User: An exposed strand offers backbone hydrogen bonds that water can also satisfy, beside side chains that are partly greasy and partly polar. How does a minibinder cover such a site on this YgjP-like metallopeptidase domain-containing protein?

The target sequence: MKRQTERFFCTYASVYQKTVVCQKTGIIICVTQSLFIRLLKFRRKSPKDYLRCKEAARDLVLTRLNYFNSFYSFTWNRIAIKNTTRRWGSCSKKRNLNFCYKVVLLDPGLADYIIVHELCHLGQFNHSAKYWELVARAIPDYKKQRLQLKAMSISRRYS

The starting binder: DKDYPYNLLIEMMIIVTDKNGKILTILSGSALIKVKDEKEAEEIKKLAKEILDKIFEKVVEEAKKQ

The two are predicted to dock like this:
């Protein structure tokens, strides 16, 4: 077989919600389900597939960082793409920005949130009110993405 | 063995909100599964959807009892 190119093969996303009237209280609530599935071709021992995923993540991160930085005019020392499950991103005191390569696999809104989250640490290292004001400048509804990512991280421990 | 060249990333979530959008409950799960091909991935996608639908209906039924 003469296959020299690598690609992501498919994604599937569904969102479904239902409004519920509570029988005893009459209170209206909304229950939403979401299912997100990506099929990726890379082998654990296939550095070529990993390298392409890493390079796609680097391109995404650089493109979005430069776009969002138009709101802030920060500077950074270096950007690294990491293969880790601990964090989606980080910002060091030396102004090094790190991102998990899997950010390229996320919904664009979630990826943008992660990128802005780390970018804003160049202006405010602590998660103060001023920090969240910086984030809101680029992503006014950031609390939605924050909760979605928090829920995903919680699932890694127990389900 | 190198018979499993694909990784299937699955992320599922159930969010319960009030009528104003305040989040009341979040249930979530994720998995990274090694698969042989697209056919196996499709079978697992169907199973994941069935599981999520069952959990969703249980959450809806519990909410109705409130």
């Amino acid at each position: 077989m003469k296959r020299q190119t690598e690609r992501f093969f498919c994604t599937y996303a569904s969102v479904y919600q239902k409004t519920v009237v509570c029988q005893k209280t009459g209170i209206i609530i909304c229950v939403t389900q979401s299912l997100f599935i990506r099929l990726l071709k890379f082998r654990r021992k296939s550095p070529k597939d990993y390298l392409r995923c890493k390079e796609a993540a680097r391109d995404l991160v650089l493109t979005r960082l430069n776009y969002f930085n138009s709101f802030y005019s920060f500077t950074w020392n270096r950007i690294a793409i990491k293969n880790t499950t601990r964090r989606w991103g980080s910002c060091s005191k030396k102004r090094n920005l790190n991102f998990c390569y899997k950010v390229v696999l996320l919904d664009p809104g979630l990826a943008d949130y992660i990128i802005v989250h780390e970018l804003c640490h160049l202006g405010q290292f602590n998660h103060s009110a001023k920090y969240w004001e910086l984030v809101a400048r680029a992503i006014p509804d950031y609390k939605k993405q924050r909760l979605q990512l928090k829920a995903m991280s919680i699932s890694r421990r127990y389900s | 063995d190198k018979d499993y060249p694909y990784n299937l990333l699955i992320e599922m979530m159930i969010i319960v909100t009030d009528k104003n959008g305040k989040i009341l409950t979040i249930l979530s799960g994720s998995a990274l599964i090694k698969v042989k091909d697209e056919k196996e991935a499709e079978e697992i996608k169907k199973l994941a959807k069935e599981i999520l639908d069952k959990i969703f209906e249980k959450v809806v039924e519990e909410a109705k009892k409130q």

Advisor: All structures and outcomes here are computed predictions, with no binding measurements behind them. The binder's first strand pairs with the target backbone from I28 to F42, while its helix lies over target side chains including V31, Q33 and L35. Each candidate is made from and compared with the incumbent, the best design so far.

User: What comes of M to Q at position 13, D to L at position 53 and F to D at position 56?

Advisor: These mutations are predicted to be very damaging. In the incumbent, M13 touches target Q148, D53 hydrogen-bonds to target Q33, and F56 rests against target Y16, K18, V31, T32 and Q33. The candidate has no reliable placement, plausibly because a charge replaces the ring and leucine cannot make the side-chain hydrogen bond.

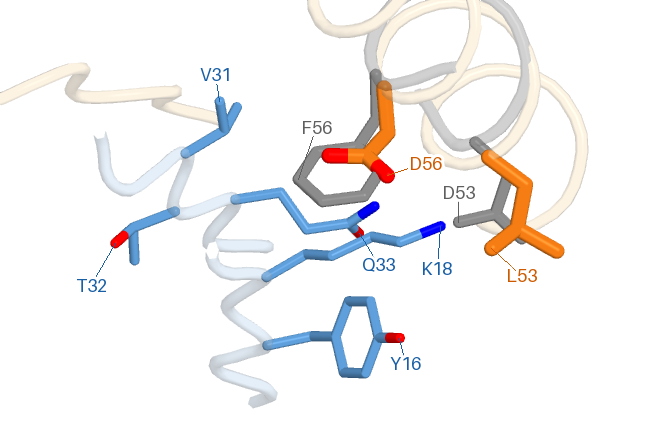
F to D at position 56 and D to L at position 53 near target Y16, V31 and Q33, with old side chains gray, new ones orange and target residues blue. The close-ups each come from a single predicted structure, whose polar contacts are dashed; the text counts only contacts that most of the models share.

User: And E to L at position 11, M to D at position 13 and F to L at position 56?

Advisor: This set is expected to hurt. Binder position 11 trades target M152 for F36, R64 and P108, while position 13 leaves target Q148 for a salt bridge with R64 and a hydrogen bond with Y67. But binder L56 keeps only target V31 and Q33, and binder D53 loses its hydrogen bond. The helix may lose more than the strand gains.

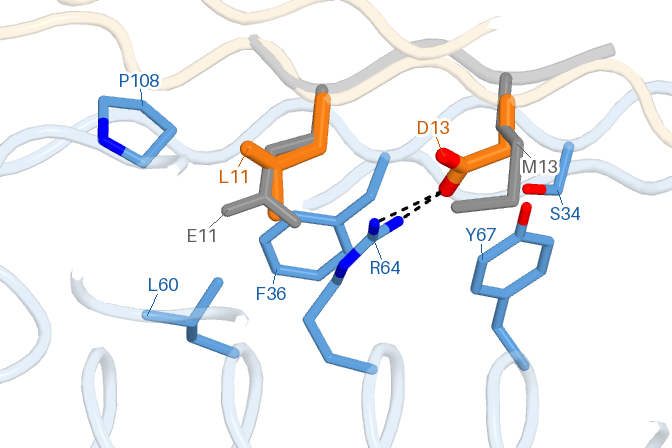
E to L at position 11 and M to D at position 13, with target F36, R64, Y67 and P108.

User: What about K to D at position 45, F to A at position 56 and V to A at position 59?

Advisor: The combination is predicted to be very harmful. Binder K45 originally lies against target Y12 and I37, and binder F56 and V59 share target V31. No dependable complex emerges, perhaps because shorter side chains leave that nonpolar surface uncovered.

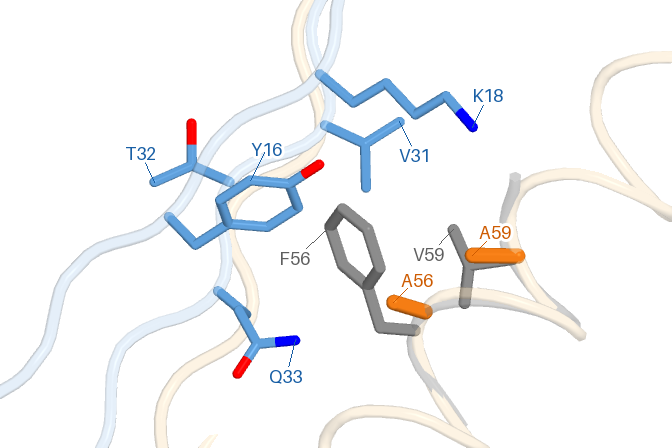
F to A at position 56 and V to A at position 59, with target Y16 and V31.

User: How about M to N at position 12 with F to I at position 56?

Advisor: The pair is expected to hurt badly, leaving the binder's placement uncertain. The incumbent's M12 touches target L35, and its F56 reaches from target Y16 to Q33. Isoleucine is greasy but may lack the ring's breadth, though the polar asparagine could also contribute.

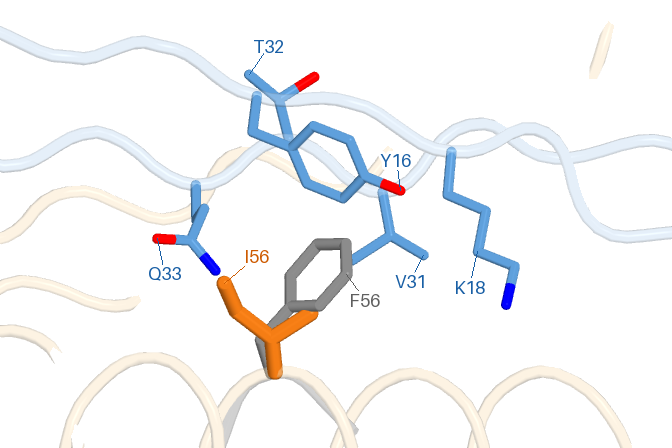
F to I at position 56, with target Y16, K18 and Q33.

User: And I to L at position 26 with V to A at position 35?

Advisor: They are predicted to be severely damaging. On the binder's second strand, I26 only grazes target L147 and A151, and V35 brushes target L39. Such faint contacts do not explain why the candidate finds no settled position.

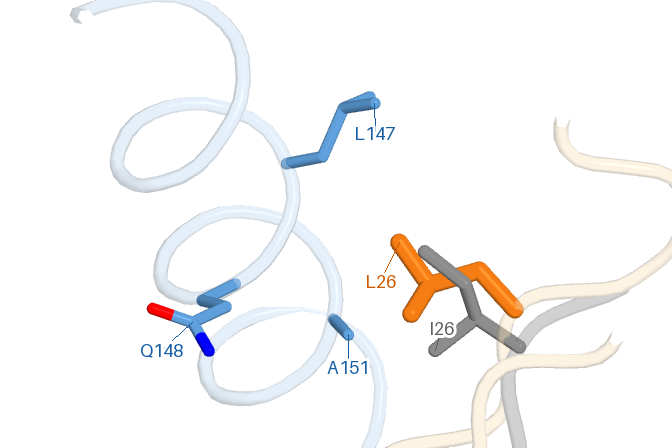
I to L at position 26, with target L147, Q148 and A151.

User: What of M to I at position 13 and Q to S at position 66?

Advisor: This candidate is predicted to be very harmful, with no trustworthy arrangement on the target. Beforehand, binder M13 meets target Q148, while binder Q66 lies against target C22 and bonds to T25 through the backbone. Both replacements are shorter, so lost reach is one possible cause.

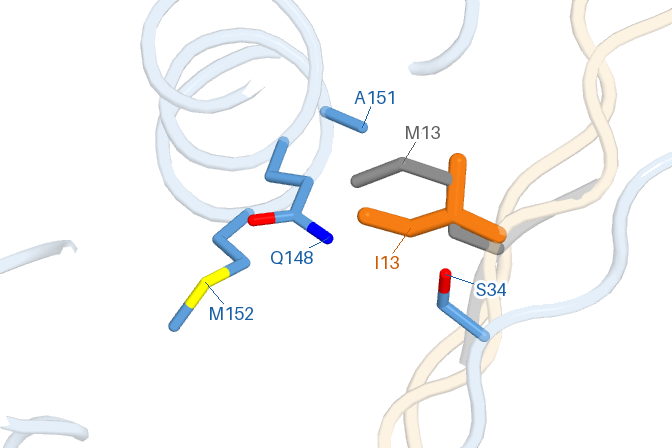
M to I at position 13, with target S34, Q148 and M152.

User: Take M to D at position 13, I to Y at position 26 and F to L at position 56. What happens?

Advisor: Together they are expected to hurt greatly. They alter the binder residues touching target Q148, skimming L147 and covering the Y16 patch, and no clear pose remains. The same mutations at 13 and 56 keep a pose in the candidate carrying L11 and I26, so their context seems to matter.

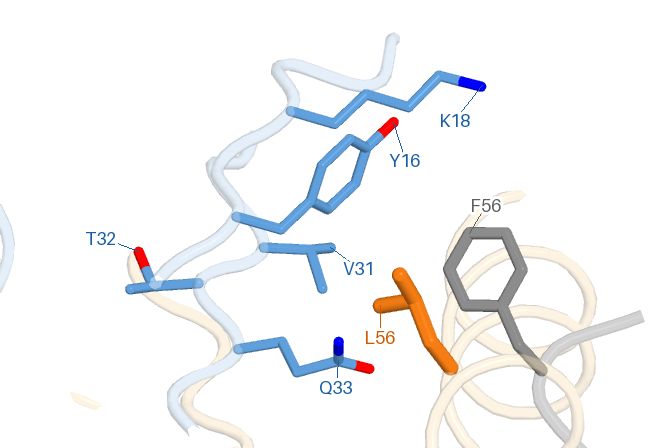
F to L at position 56, with target Y16, V31 and Q33.

User: What about L to E at position 8, V to A at position 16 and I to V at position 23?

Advisor: The trio is predicted to be highly damaging. Binder L8 normally meets target I37 and L39, binder V16 meets target I29 and V31, and binder I23 meets target L147. Adding charge and removing carbon at these hydrophobic contacts may be why the complex becomes uncertain.

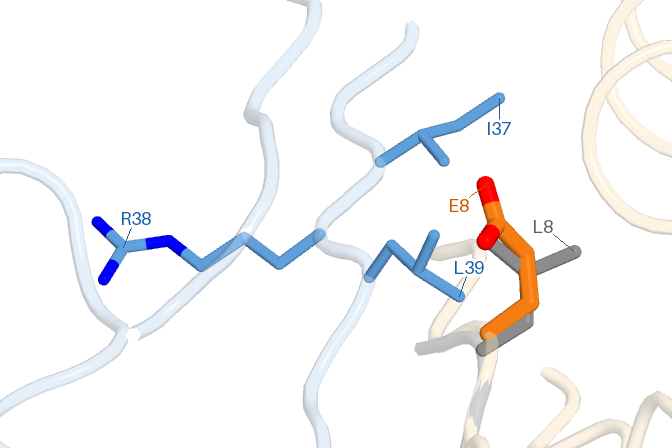
L to E at position 8, with target I37, R38 and L39.

User: And E to S at position 11, L to E at position 32 and K to E at position 64?

Advisor: These are expected to hurt severely. In the incumbent, E11 touches target M152, L32 has no lasting target contact, and K64 lies on target V20 near K18. Reversing the charge might ease repulsion from that target lysine, but there is no credible pose in which to check.

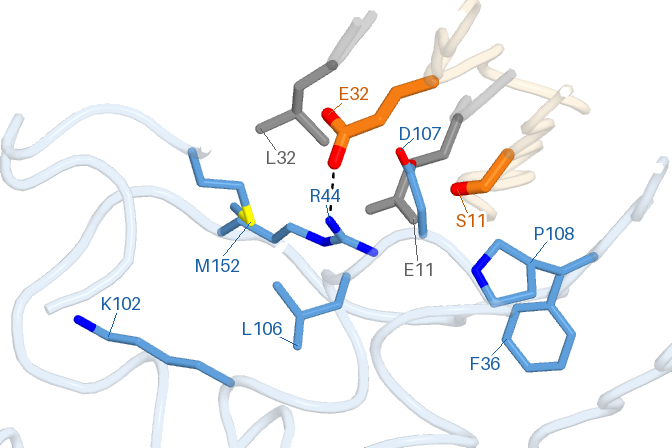
E to S at position 11 and L to E at position 32, with target F36, D107 and M152.

User: How do Y to W at position 6 and L to F at position 52 fare?

Advisor: They are predicted to be harmful, so the starting design remains the incumbent. Its Y6 sits against target L39 and K41, and its L52 against target Q33 and L35. Bulkier side chains may fit poorly, although the candidate's placement is too uncertain to tell.

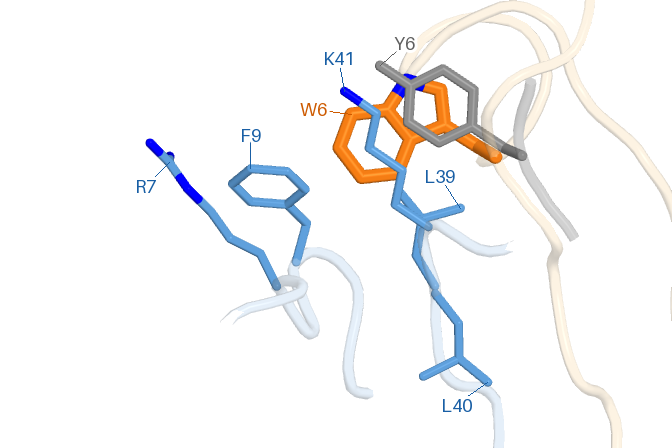
Y to W at position 6, with target L39, L40 and K41.

User: What about E to L at position 11, I to L at position 15 and I to Y at position 26?

Advisor: This set is predicted to be advantageous, and the candidate becomes the incumbent. Binder L11 keeps the backbone bond to target F36 and exchanges contact with M152 for packing against F36 and R64. Leucine plausibly suits that ring and the arginine's hydrocarbon stem. Binder L15 retains the backbone bond to target T32, while Y26 merely brushes target A138 instead of L147 and A151. No single mutation can take the credit.

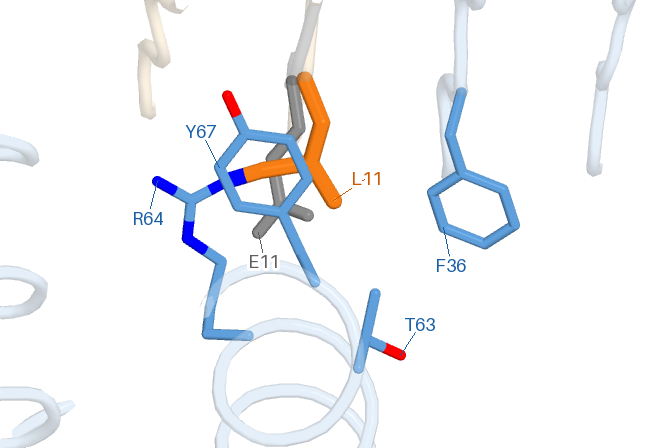
E to L at position 11, with target F36, R64 and Y67.

User: From there, what do L to Q at position 9 and M to G at position 12 do?

Advisor: They are expected to help, and both are carried forward. Binder position 9 keeps its backbone bond to target R38 but leaves L60, now lying against R38 and P108 and hydrogen-bonding to the V104 backbone. Glutamine's amide offers a bond that leucine's side chain cannot, which may explain the gain. Binder position 12 hardly touches target S34 and L35 either way. Elsewhere, binder Y26 gains target D141 and binder P5 gains target R43, while binder L8 loses target I37.

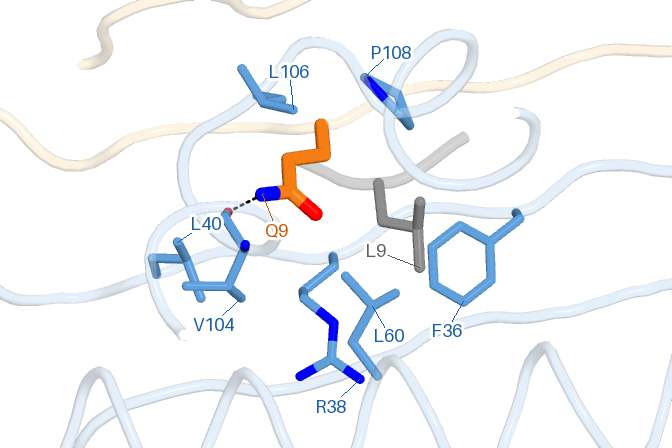
L to Q at position 9, with target R38, V104 and P108.

User: And L to K at position 15 with D to N at position 18?

Advisor: The pair is predicted to be tolerated, leaving things about level, and the incumbent stays. Binder K15 preserves the backbone bond to target T32, and binder N18, like the aspartate, only skims target I28 and I29.

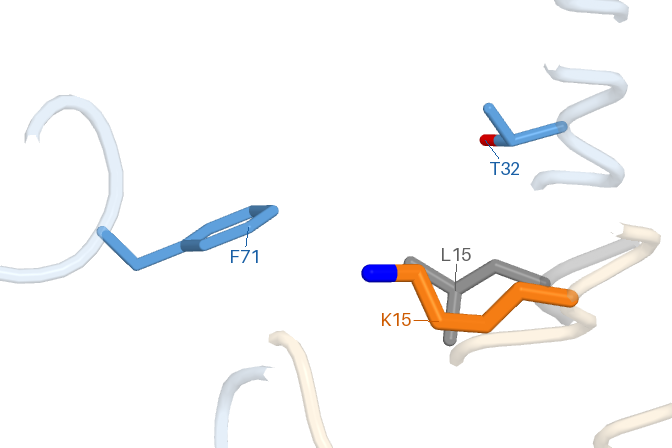
L to K at position 15, with target T32 and F71.

User: What if L to K at position 15 comes with L to Q at position 52?

Advisor: That is predicted to be very harmful. Binder K15 adds a hydrogen bond to the backbone of target R137. Binder Q52 bonds to target Q33 and the S34 backbone and still touches L35, but loses leucine's packing against Q33. The salt bridge from binder E38 to target K41 also disappears. Since K15 is tolerated alongside N18, suspicion falls on position 52, where polar bonds may not repay lost hydrophobic cover.

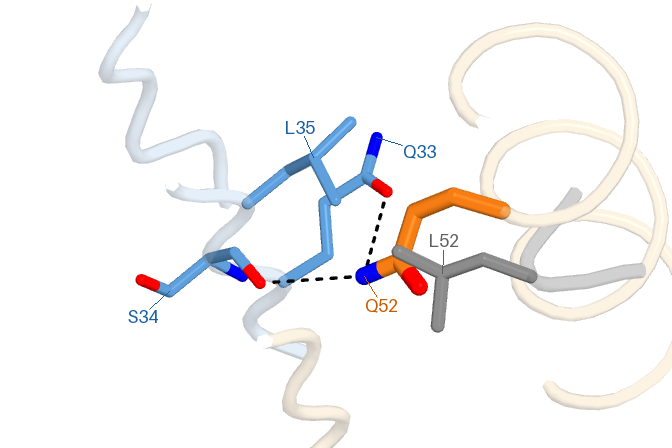
L to Q at position 52, with target Q33, S34 and L35.

User: How about I to N at position 14 with D to N at position 18?

Advisor: This is expected to hurt badly, and no convincing complex forms. Binder I14 only grazes target V31 and T32, as binder D18 does target I28 and I29, so contacts explain little. With N18 predicted to be harmless alongside K15, one inference is that I14 supports the binder's own fold.

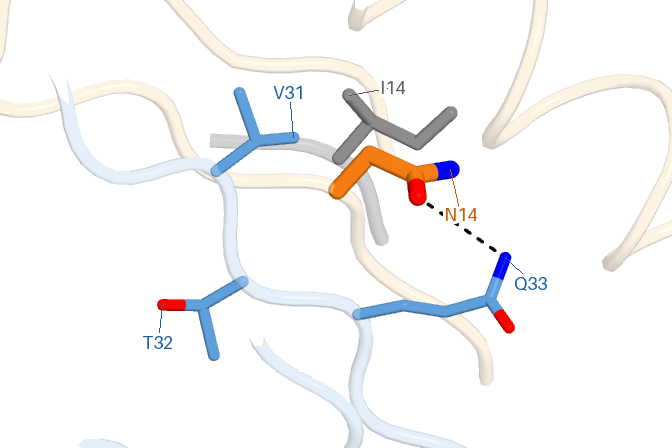
I to N at position 14, with target V31, T32 and Q33.

User: And D to E at position 18 with Y to F at position 26?

Advisor: These mutations are predicted to be strongly damaging. Binder E18 now reaches target I27, while the ring at position 26 keeps target P140 but leaves D141 for F71, R137 and A138. Binder S28 and S30 lose their hydrogen bonds to target D141 and D107. The tyrosine hydroxyl may help position the second strand, though its effect is not isolated.

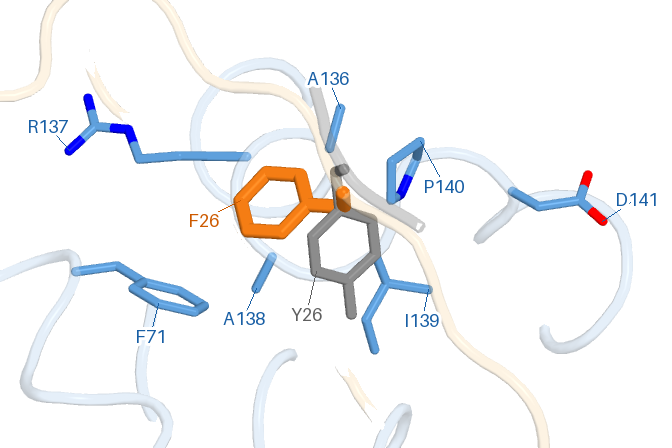
Y to F at position 26, with target F71, R137, P140 and D141.

User: Which design is best overall?

Advisor: The incumbent carrying Q9, L11, G12, L15 and Y26, mutations that together are predicted to be highly advantageous over the start.

Its sequence: DKDYPYNLQILGMILVTDKNGKILTYLSGSALIKVKDEKEAEEIKKLAKEILDKIFEKVVEEAKKQ

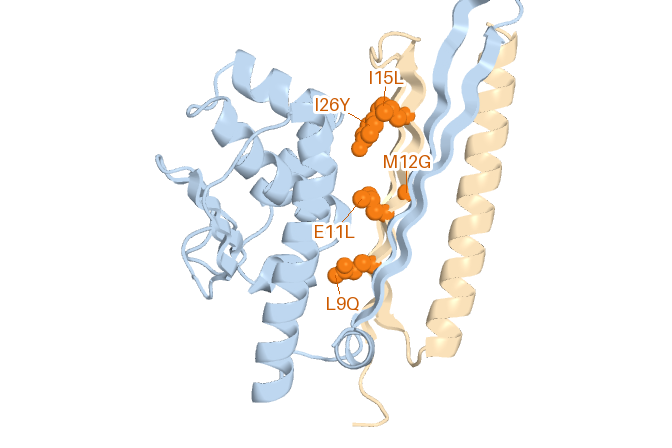
The whole final complex, with the target pale blue, the binder pale orange and side chains that differ from the start as orange spheres.

User: What does this target want from a binder?

Advisor: The predictions favor a strand whose positions 7 to 17 pair with the target backbone from L40 to C30. Along it, they favor glutamine at 9 to reach the backbone of target V104 and leucine at 11 near target F36 and P108, though each arrives with other mutations. On the second strand, they favor tyrosine at 26 against target P140 and D141, with serines at 28 and 30 bonding to target aspartates.

On the helix, they favor hydrophobic cover: phenylalanine at 56 over the target's Y16 and V31 patch, leucine at 52 against target Q33 and L35, and valines at 59 and 60 on target V31. Every candidate replacing binder F56 fares worse, although none changes it alone. The predictions also argue against polar replacements at binder positions 8, 14 and 52, and against giving up nonpolar packing merely to add hydrogen bonds.